# Tuning a nanobody against an Enterococcus DUF1048 protein

The target is a DUF1048 domain-containing protein from Enterococcus villorum, possibly one domain of it: MMFRKMIEEKKDWHAYMNRVKKLPEDYQMVYKECRKYFFKVLSVETFQMAECLQEILDLFEEGSTNGKAVLDITGKDIAAFCDGLIESQKY

The starting binder is a 121-residue nanobody: QVQLVESGGGLVQAGGSLRLSCAASGFPVSKGSSHWYRQAPGKEREWVAAILRPDSITHYADSVKGRFTISRDNAKNTVYLQMNSLKPEDTAVYYCNVRLYPRPFYREEYWGQGTQVTVSS

This is the structural model for those sequences.
Amino acid sequence: MMFRKMIEEKKDWHAYMNRVKKLPEDYQMVYKECRKYFFKVLSVETFQMAECLQEILDLFEEGSTNGKAVLDITGKDIAAFCDGLIESQKY
Amino acid sequence: QVQLVESGGGLVQAGGSLRLSCAASGFPVSKGSSHWYRQAPGKEREWVAAILRPDSITHYADSVKGRFTISRDNAKNTVYLQMNSLKPEDTAVYYCNVRLYPRPFYREEYWGQGTQVTVSS
């Protein structure tokens, strides 16, 4: 799955996906749920979705390193968590 | 040029409070996620707190949850860490960190030089 066909973004994409793959399995599952949600509520392949997912990845890396359960980070309402990130994008 | 400058550190007795500031220049802090880290002598740097681009999304390391509060003042372009009920184990150099997402799948990361916090028993 590719968001955009650009030479520079191909190298960045591989580095990014390696970071996602290093997350614990429960974090990876919730990450995928967030990505699926963004595909539903945002126009796909937008700058907005990439910003939200990158910020989530940074947060998940810190949370998993600190031994937190992934739902302690997002709450049980994953859609509400994602909506909060979308709201910040509108500026 | 992006620059982060921490301030507000000092010597305080156990049970006391301090507020750290991280003044940013060269970019608006509202466009990135901001973090505090700390490093005690001879120990690895550890994450302390995060505030994301939406101010309502904050997270804390378990060791500081309920005692520390991260916040942001966009008008002053400054990130804060309010530290209450300080313990000697909170003694460390505290670092401000900001992450920007200027293009898909690419992260820019900036660090301040740190501010010393010393908590005496």

Residues are numbered sequentially along each chain, without an antibody numbering scheme. The site is mostly helical and rich in acids, including the target's Asp12, Glu51, Glu55, Asp58 and Glu62. Aromatic and aliphatic residues such as Trp13, Tyr16, Phe47, Leu59 and Leu85 lie among them. The nanobody meets this surface with its three CDR loops and part of its framework.

Every structure and effect described here comes from computational prediction of the binding interface, with nothing measured. Each mutant is built on and compared with the template, meaning the best design up to that point.

## 1. P54N

P54N, in CDR2, ranks far better than the starting design. The binder's Pro54 rests against the target's Gly84, Leu85 and Ser88. Asn54 stays against Ser88 and forms a hydrogen bond to the backbone of Gly84. Proline has no hydrogen to donate, so an amide probably makes better use of the backbone that glycine leaves accessible. The binder's Asp62 also gains a backbone hydrogen bond to the target's Asn66. This mutant becomes the template.

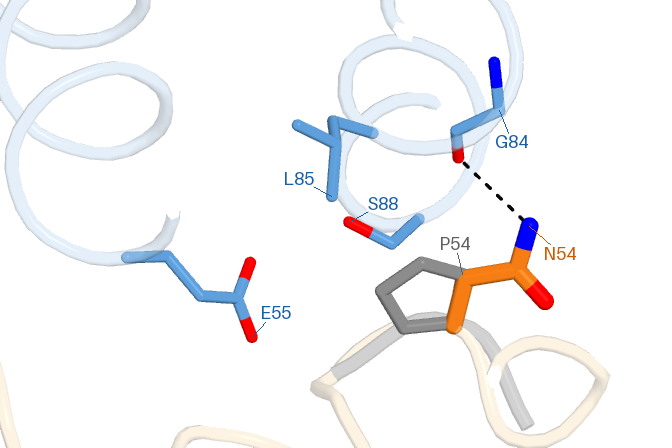
P54N near the target's Glu55, Gly84, Leu85 and Ser88, with the old side chain in gray, the new one in orange and target residues in blue. Dashes in these pictures mark polar contacts in a single prediction; some don't hold up in repeat predictions, and the text doesn't count them.

## 2. L52W

L52W, also in CDR2, is predicted to be very damaging. Leucine touches the target's Glu55, while tryptophan reaches Asp58 and Leu59 as well. But the binder's Ser33 loses Glu55, and its His59 loses a hydrogen bond to the backbone of the target's Ile73. The large ring seems to displace its neighbors, and Leu52 stays.

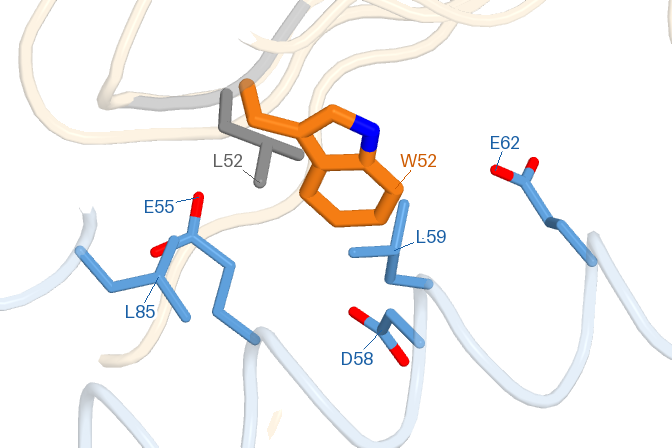
L52W with the target's Glu55, Asp58, Leu59, Glu62 and Leu85.

## 3. N54A

With N54A, the modelled interaction gets weaker. Alanine only grazes the target's Gly84 and Ser88, and its methyl group cannot replace asparagine's hydrogen bond. This suggests that the earlier gain owes something to the amide itself, beyond the removal of proline. The template keeps Asn54.

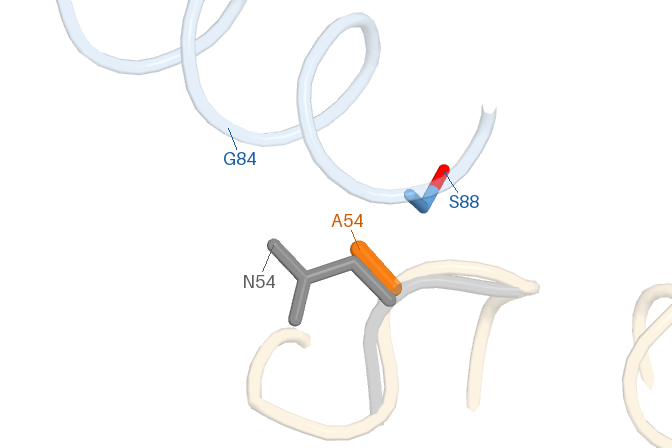
N54A beside the target's Gly84 and Ser88.

## 4. P102D

The CDR3 substitution P102D is predicted to be advantageous. Pro102 has no consistent contact with the target, and aspartate sits near the target's Glu51, a normally unfavorable pairing of like charges. Nearby, the binder's Phe105 gains contact with the target's Ala50 and its Arg107 with Arg19, while a few other contacts fade. The loop may settle differently without proline, but the contacts offer no clear explanation. Asp102 joins the template.

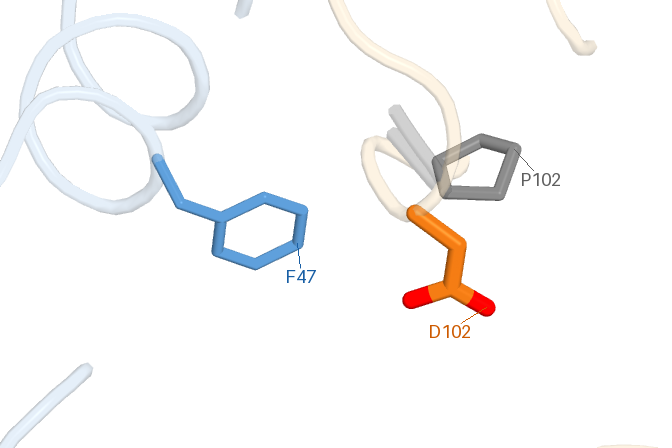
P102D with the target's Phe47.

## 5. Y106N and R107Y

Together, Y106N and R107Y in CDR3 rank worse. Asn106 preserves tyrosine's contact with the target's Asp12 and its backbone hydrogen bond to Gln54, and adds a hydrogen bond to Asp12. Tyr107 removes the like-charge pairing with the target's Arg19 but hardly reaches that residue. The binder's Pro104 and Phe105 also lose the target's Phe47 and Ala50, respectively. Neither substitution can be blamed separately, and both are dropped.

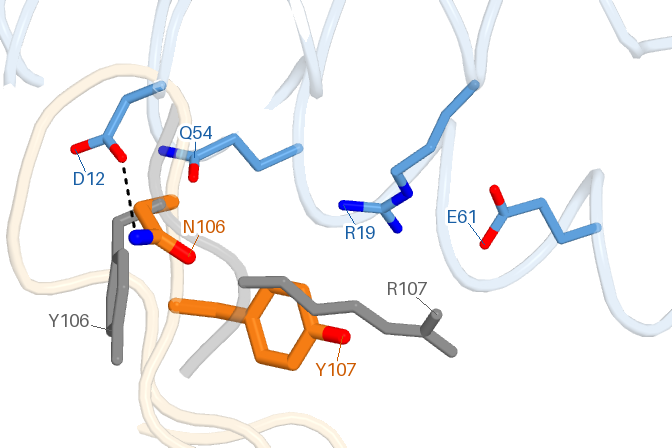
Y106N and R107Y with the target's Asp12, Arg19, Gln54 and Glu61.

## 6. Y101M

The Y101M mutant is predicted to bind much more weakly. In CDR3, Tyr101 lies across the target's Glu51, Gln54, Glu55 and Asp58, with a hydrogen bond to Asp58. Methionine shifts toward Phe47 and Ala50, keeping only Glu51 of the original partners. A flat ring with a polar tip appears to suit this stretch of helix better than a flexible, nonpolar chain. Tyr101 is retained.

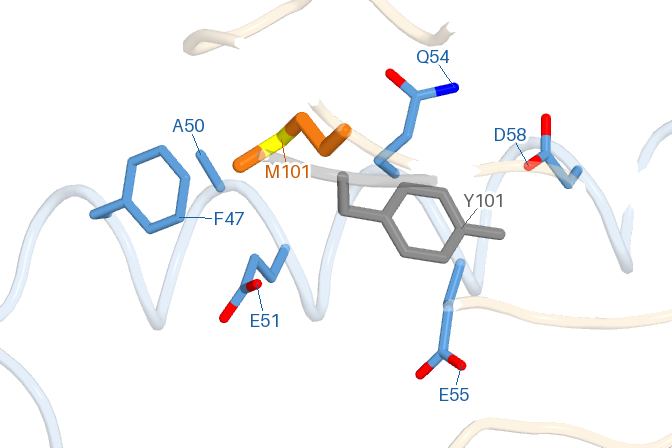
Y101M with the target's Phe47, Ala50, Glu51, Gln54, Glu55 and Asp58.

## 7. L100I

L100I is predicted to be tolerated, ranking about level with the template. Neither side chain makes lasting contact with the target from this CDR3 position, so exchanging similar hydrophobic residues plausibly matters little. The template keeps leucine.

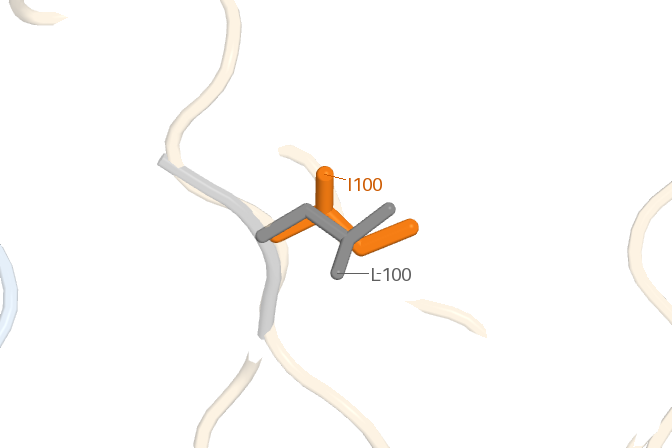
L100I, with no target residue near enough to be drawn.

## 8. R53Y

R53Y, in CDR2, ranks far worse. The binder's Arg53 forms salt bridges with the target's Glu51 and Glu55, a backbone hydrogen bond to Glu55 and a hydrogen bond to Gln89. The mutant yields no reliable binding arrangement, so tyrosine's contacts cannot be read. Losing a positive charge between two acids is a likely cause, and arginine stays.

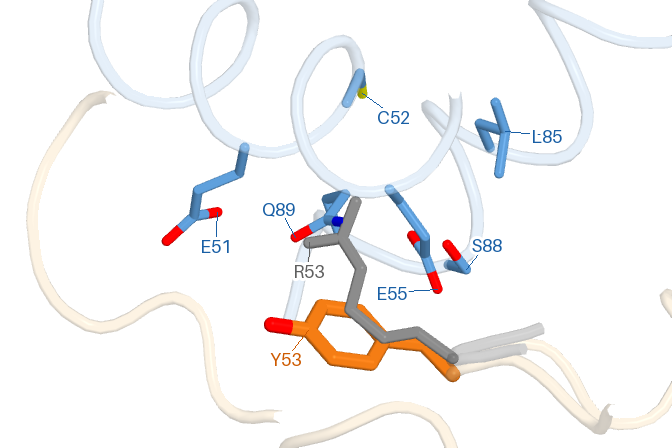
R53Y with the target's Glu51, Cys52, Glu55, Leu85, Ser88 and Gln89.

## 9. L52H and I57Q

Combining L52H and I57Q in CDR2 is predicted to be severely damaging. In the template, Leu52 touches the target's Glu55 and Ile57 brushes Gly84 and Leu85. Both become more polar, and the mutant cannot be placed on the target with confidence. Lost hydrophobic packing could be responsible, though either substitution might account for the result. Neither is kept.

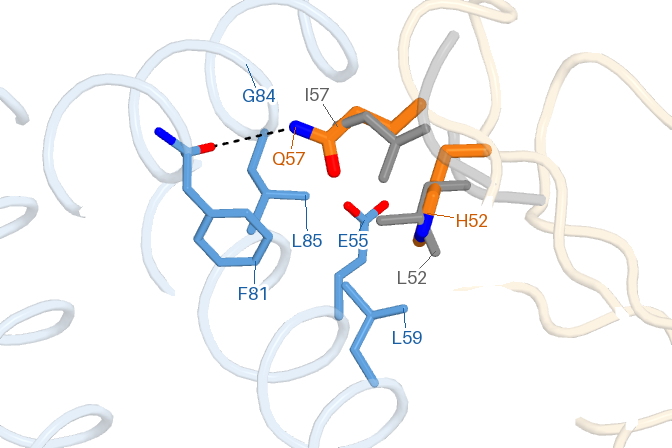
L52H and I57Q with the target's Glu55, Leu59, Phe81, Gly84 and Leu85.

## 10. D55P and R99K

With D55P in CDR2 and R99K in CDR3, the modelled interaction gets stronger. The binder's Asp55 has no regular partner, whereas Pro55 rests against the target's Tyr91. Neighboring Arg53 and Asn54 engage the target's Ser88, the latter through a backbone hydrogen bond. Lys99 still touches the target's Asp58 but lacks arginine's salt bridges to Asp58 and Glu62.

Proline may steady CDR2 while removing a negative charge near an acidic surface, although the paired change leaves the credit unresolved. Both substitutions enter the template.

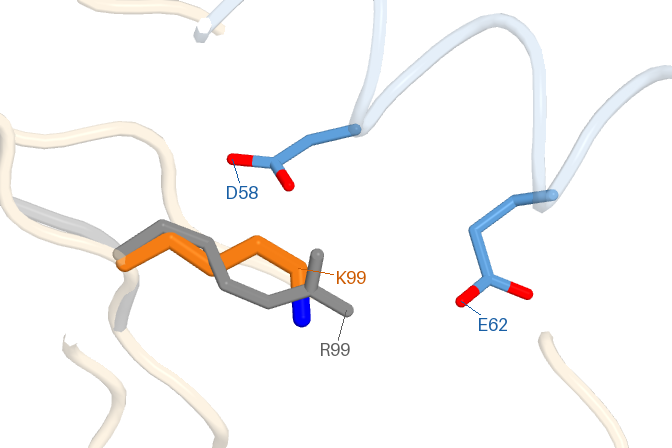
R99K with the target's Asp58 and Glu62.

## 11. I57L

I57L leaves the ranking essentially unchanged. Leucine covers the target's Gly84 and Leu85 just as isoleucine does, so this CDR2 position seems to accept either branching pattern. Ile57 remains in the template.

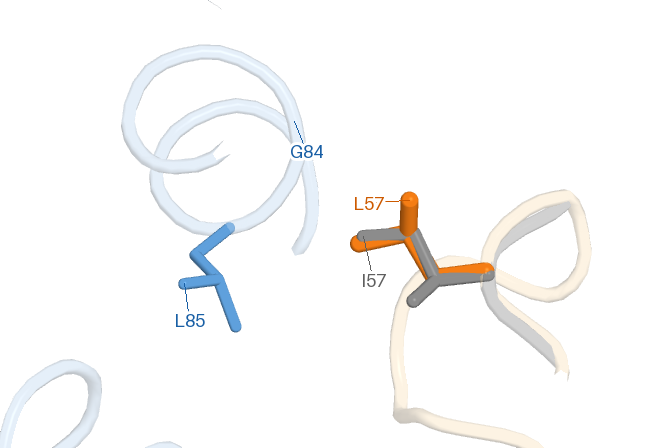
I57L against the target's Gly84 and Leu85.

## 12. S33R

In CDR1, S33R is predicted to weaken binding greatly. Serine touches the target's Glu55. Arginine extends to Asp58 and Leu59 and hydrogen-bonds to the Asp58 backbone, yet forms no salt bridge. Meanwhile the binder's His59 loses its bond to the target's Ile73, and its Phe105 loses packing against Gln54. Crowding probably outweighs any benefit from the charge, and serine stays.

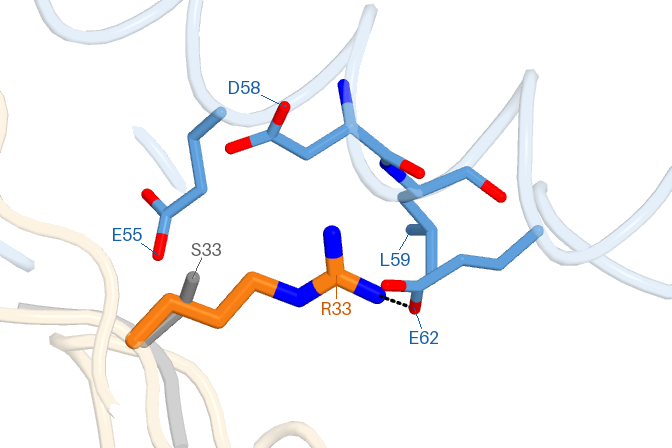
S33R with the target's Glu55, Asp58, Leu59 and Glu62.

## 13. L52Y

The L52Y mutant ranks far below the template. Tyrosine keeps leucine's contact with the target's Glu55, adds Leu59 and hydrogen-bonds to Glu62. The binder's His35 and Trp47 also bond to that glutamate, but its Tyr37 lets go of it, and its Ser33 loses Glu55. As with tryptophan, the ring appears to win new contacts by disturbing established ones. Leucine is kept.

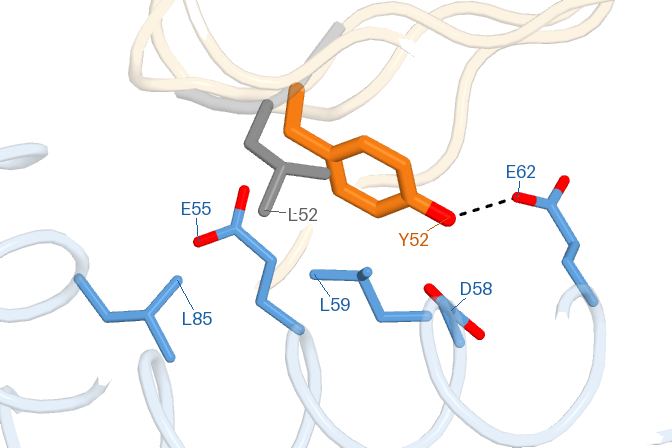
L52Y with the target's Glu55, Asp58, Leu59, Glu62 and Leu85.

## 14. S33V and D102T

S33V and D102T together are predicted to be damaging. Val33 touches the target's Glu55 as serine does, and Thr102, like aspartate, only skims the target's Phe47. The binder's Leu52 gains the target's Leu59, while its Phe105 loses packing against Gln54. These small shifts neither explain the decline well nor single out one substitution. The template is unchanged.

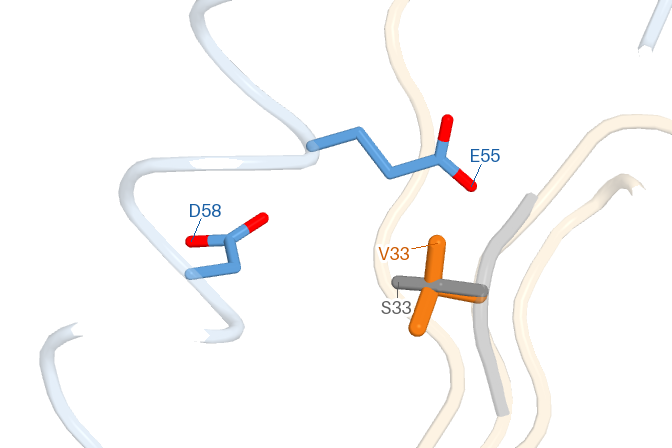
S33V beside the target's Glu55 and Asp58.

## 15. N54A and K99R

A mutant carrying N54A and K99R is predicted to bind more weakly. Arg99 restores the salt bridges to the target's Asp58 and Glu62. Ala54, however, gives up asparagine's hydrogen bonds to the target's Gly84 and Ser88 and its contact with Tyr91. Since N54A alone ranks worse on an earlier template, it is the likelier cause, and the salt bridges are not enough to compensate. Asn54 and Lys99 stay.

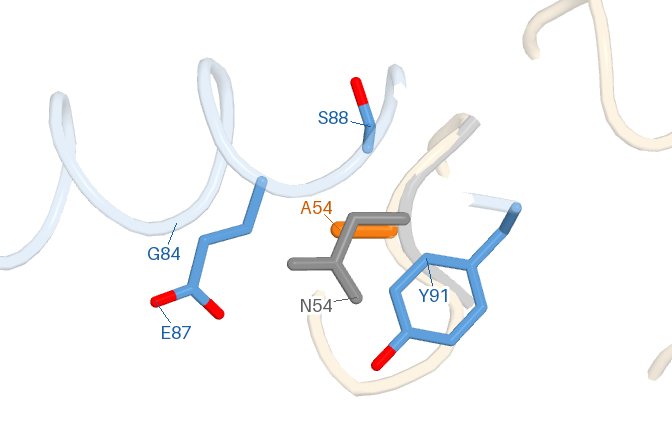
N54A with the target's Gly84, Glu87, Ser88 and Tyr91.

## 16. Y106F

Y106F is predicted to be neutral. Both rings lie against the target's Asp12, and Phe106 also shows a backbone hydrogen bond to the target's Gln54. The hydroxyl seems dispensable at this CDR3 position, but with no gain the template keeps tyrosine.

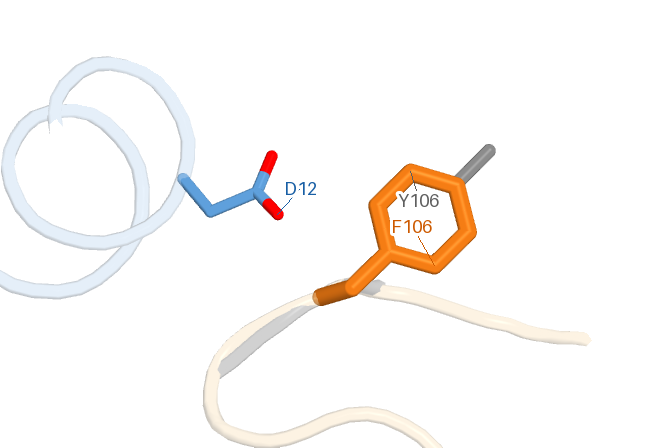
Y106F against the target's Asp12.

## 17. Y101A

Y101A weakens the modelled interaction. Alanine still touches the target's Glu51 and Gln54, but loses Glu55 and Asp58, including the hydrogen bond. Methionine loses those same partners, which points to their importance. Alanine costs less despite being smaller, so size alone does not explain the pattern. Tyr101 stays.

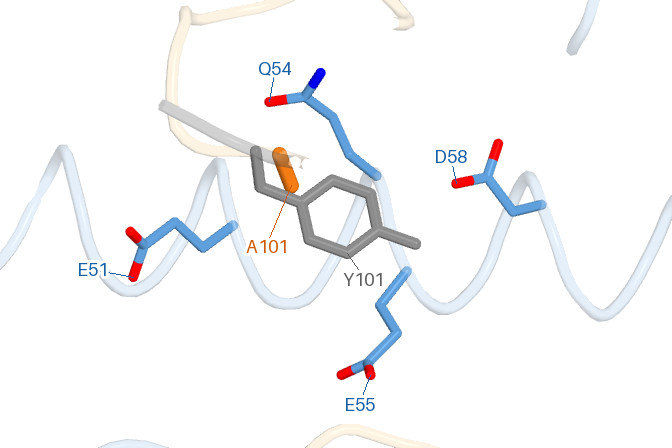
Y101A with the target's Glu51, Gln54, Glu55 and Asp58.

## 18. L52F and P104V

L52F in CDR2, paired with P104V in CDR3, ranks worse. Phe52 adds the target's Leu59 and Leu85 to leucine's Glu55 contact, and Val104 adds Ala50 to proline's Phe47 contact. Yet the binder's Trp47 loses the target's Lys68, and its His59 again loses the bond to Ile73. This resembles the disruption from other rings at position 52, though valine may contribute. Neither substitution is adopted.

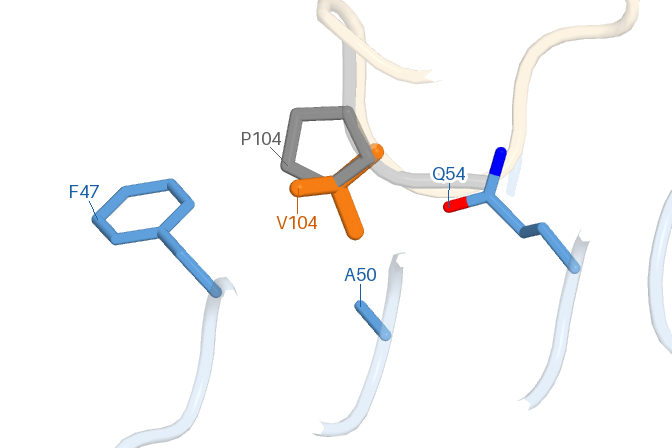
P104V with the target's Phe47, Ala50 and Gln54.

## What this target wants from a binder

The best design is mutant 10, which carries P54N, D55P, R99K and P102D. It ranks far better than the start, with a confidently predicted interface: QVQLVESGGGLVQAGGSLRLSCAASGFPVSKGSSHWYRQAPGKEREWVAAILRNPSITHYADSVKGRFTISRDNAKNTVYLQMNSLKPEDTAVYYCNVKLYDRPFYREEYWGQGTQVTVSS

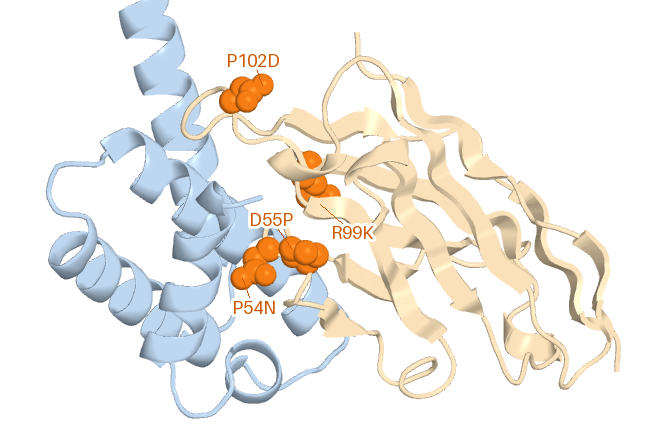
The final complex, with the target in pale blue, the binder in pale orange and side chains that differ from the start as orange spheres.

In CDR2, the predictions favor a positive Arg53 to pair with the target's Glu51 and Glu55, and a small amide at binder position 54 to hydrogen-bond with the Gly84 backbone. Isoleucine or leucine suits position 57, over the target's Gly84 and Leu85. Pro55, against the target's Tyr91, is supported only in combination with Lys99.

In CDR3, they favor Tyr101, whose ring spans the target helix and whose hydroxyl can reach Asp58. Asp102 is preferred to proline for unclear reasons, and position 106 accepts tyrosine or phenylalanine. The binder's Phe105 sits among the target's Trp13, Tyr16, Ala50 and Gln54, while its Arg103 pairs with Asp12. Outside CDR3, the binder's Tyr37, Trp47, His59, Tyr60 and Asp62 engage the target from Leu59 to Ile73. These last seven binder residues are never substituted, so their importance is inferred from contacts alone.

The predictions argue against rings at binder position 52, a long side chain at 33, and giving up the charge at 53 or the tyrosine at 101. Above all, they favor a good local fit over extra bulk, since larger residues repeatedly add contacts of their own while costing their neighbors theirs.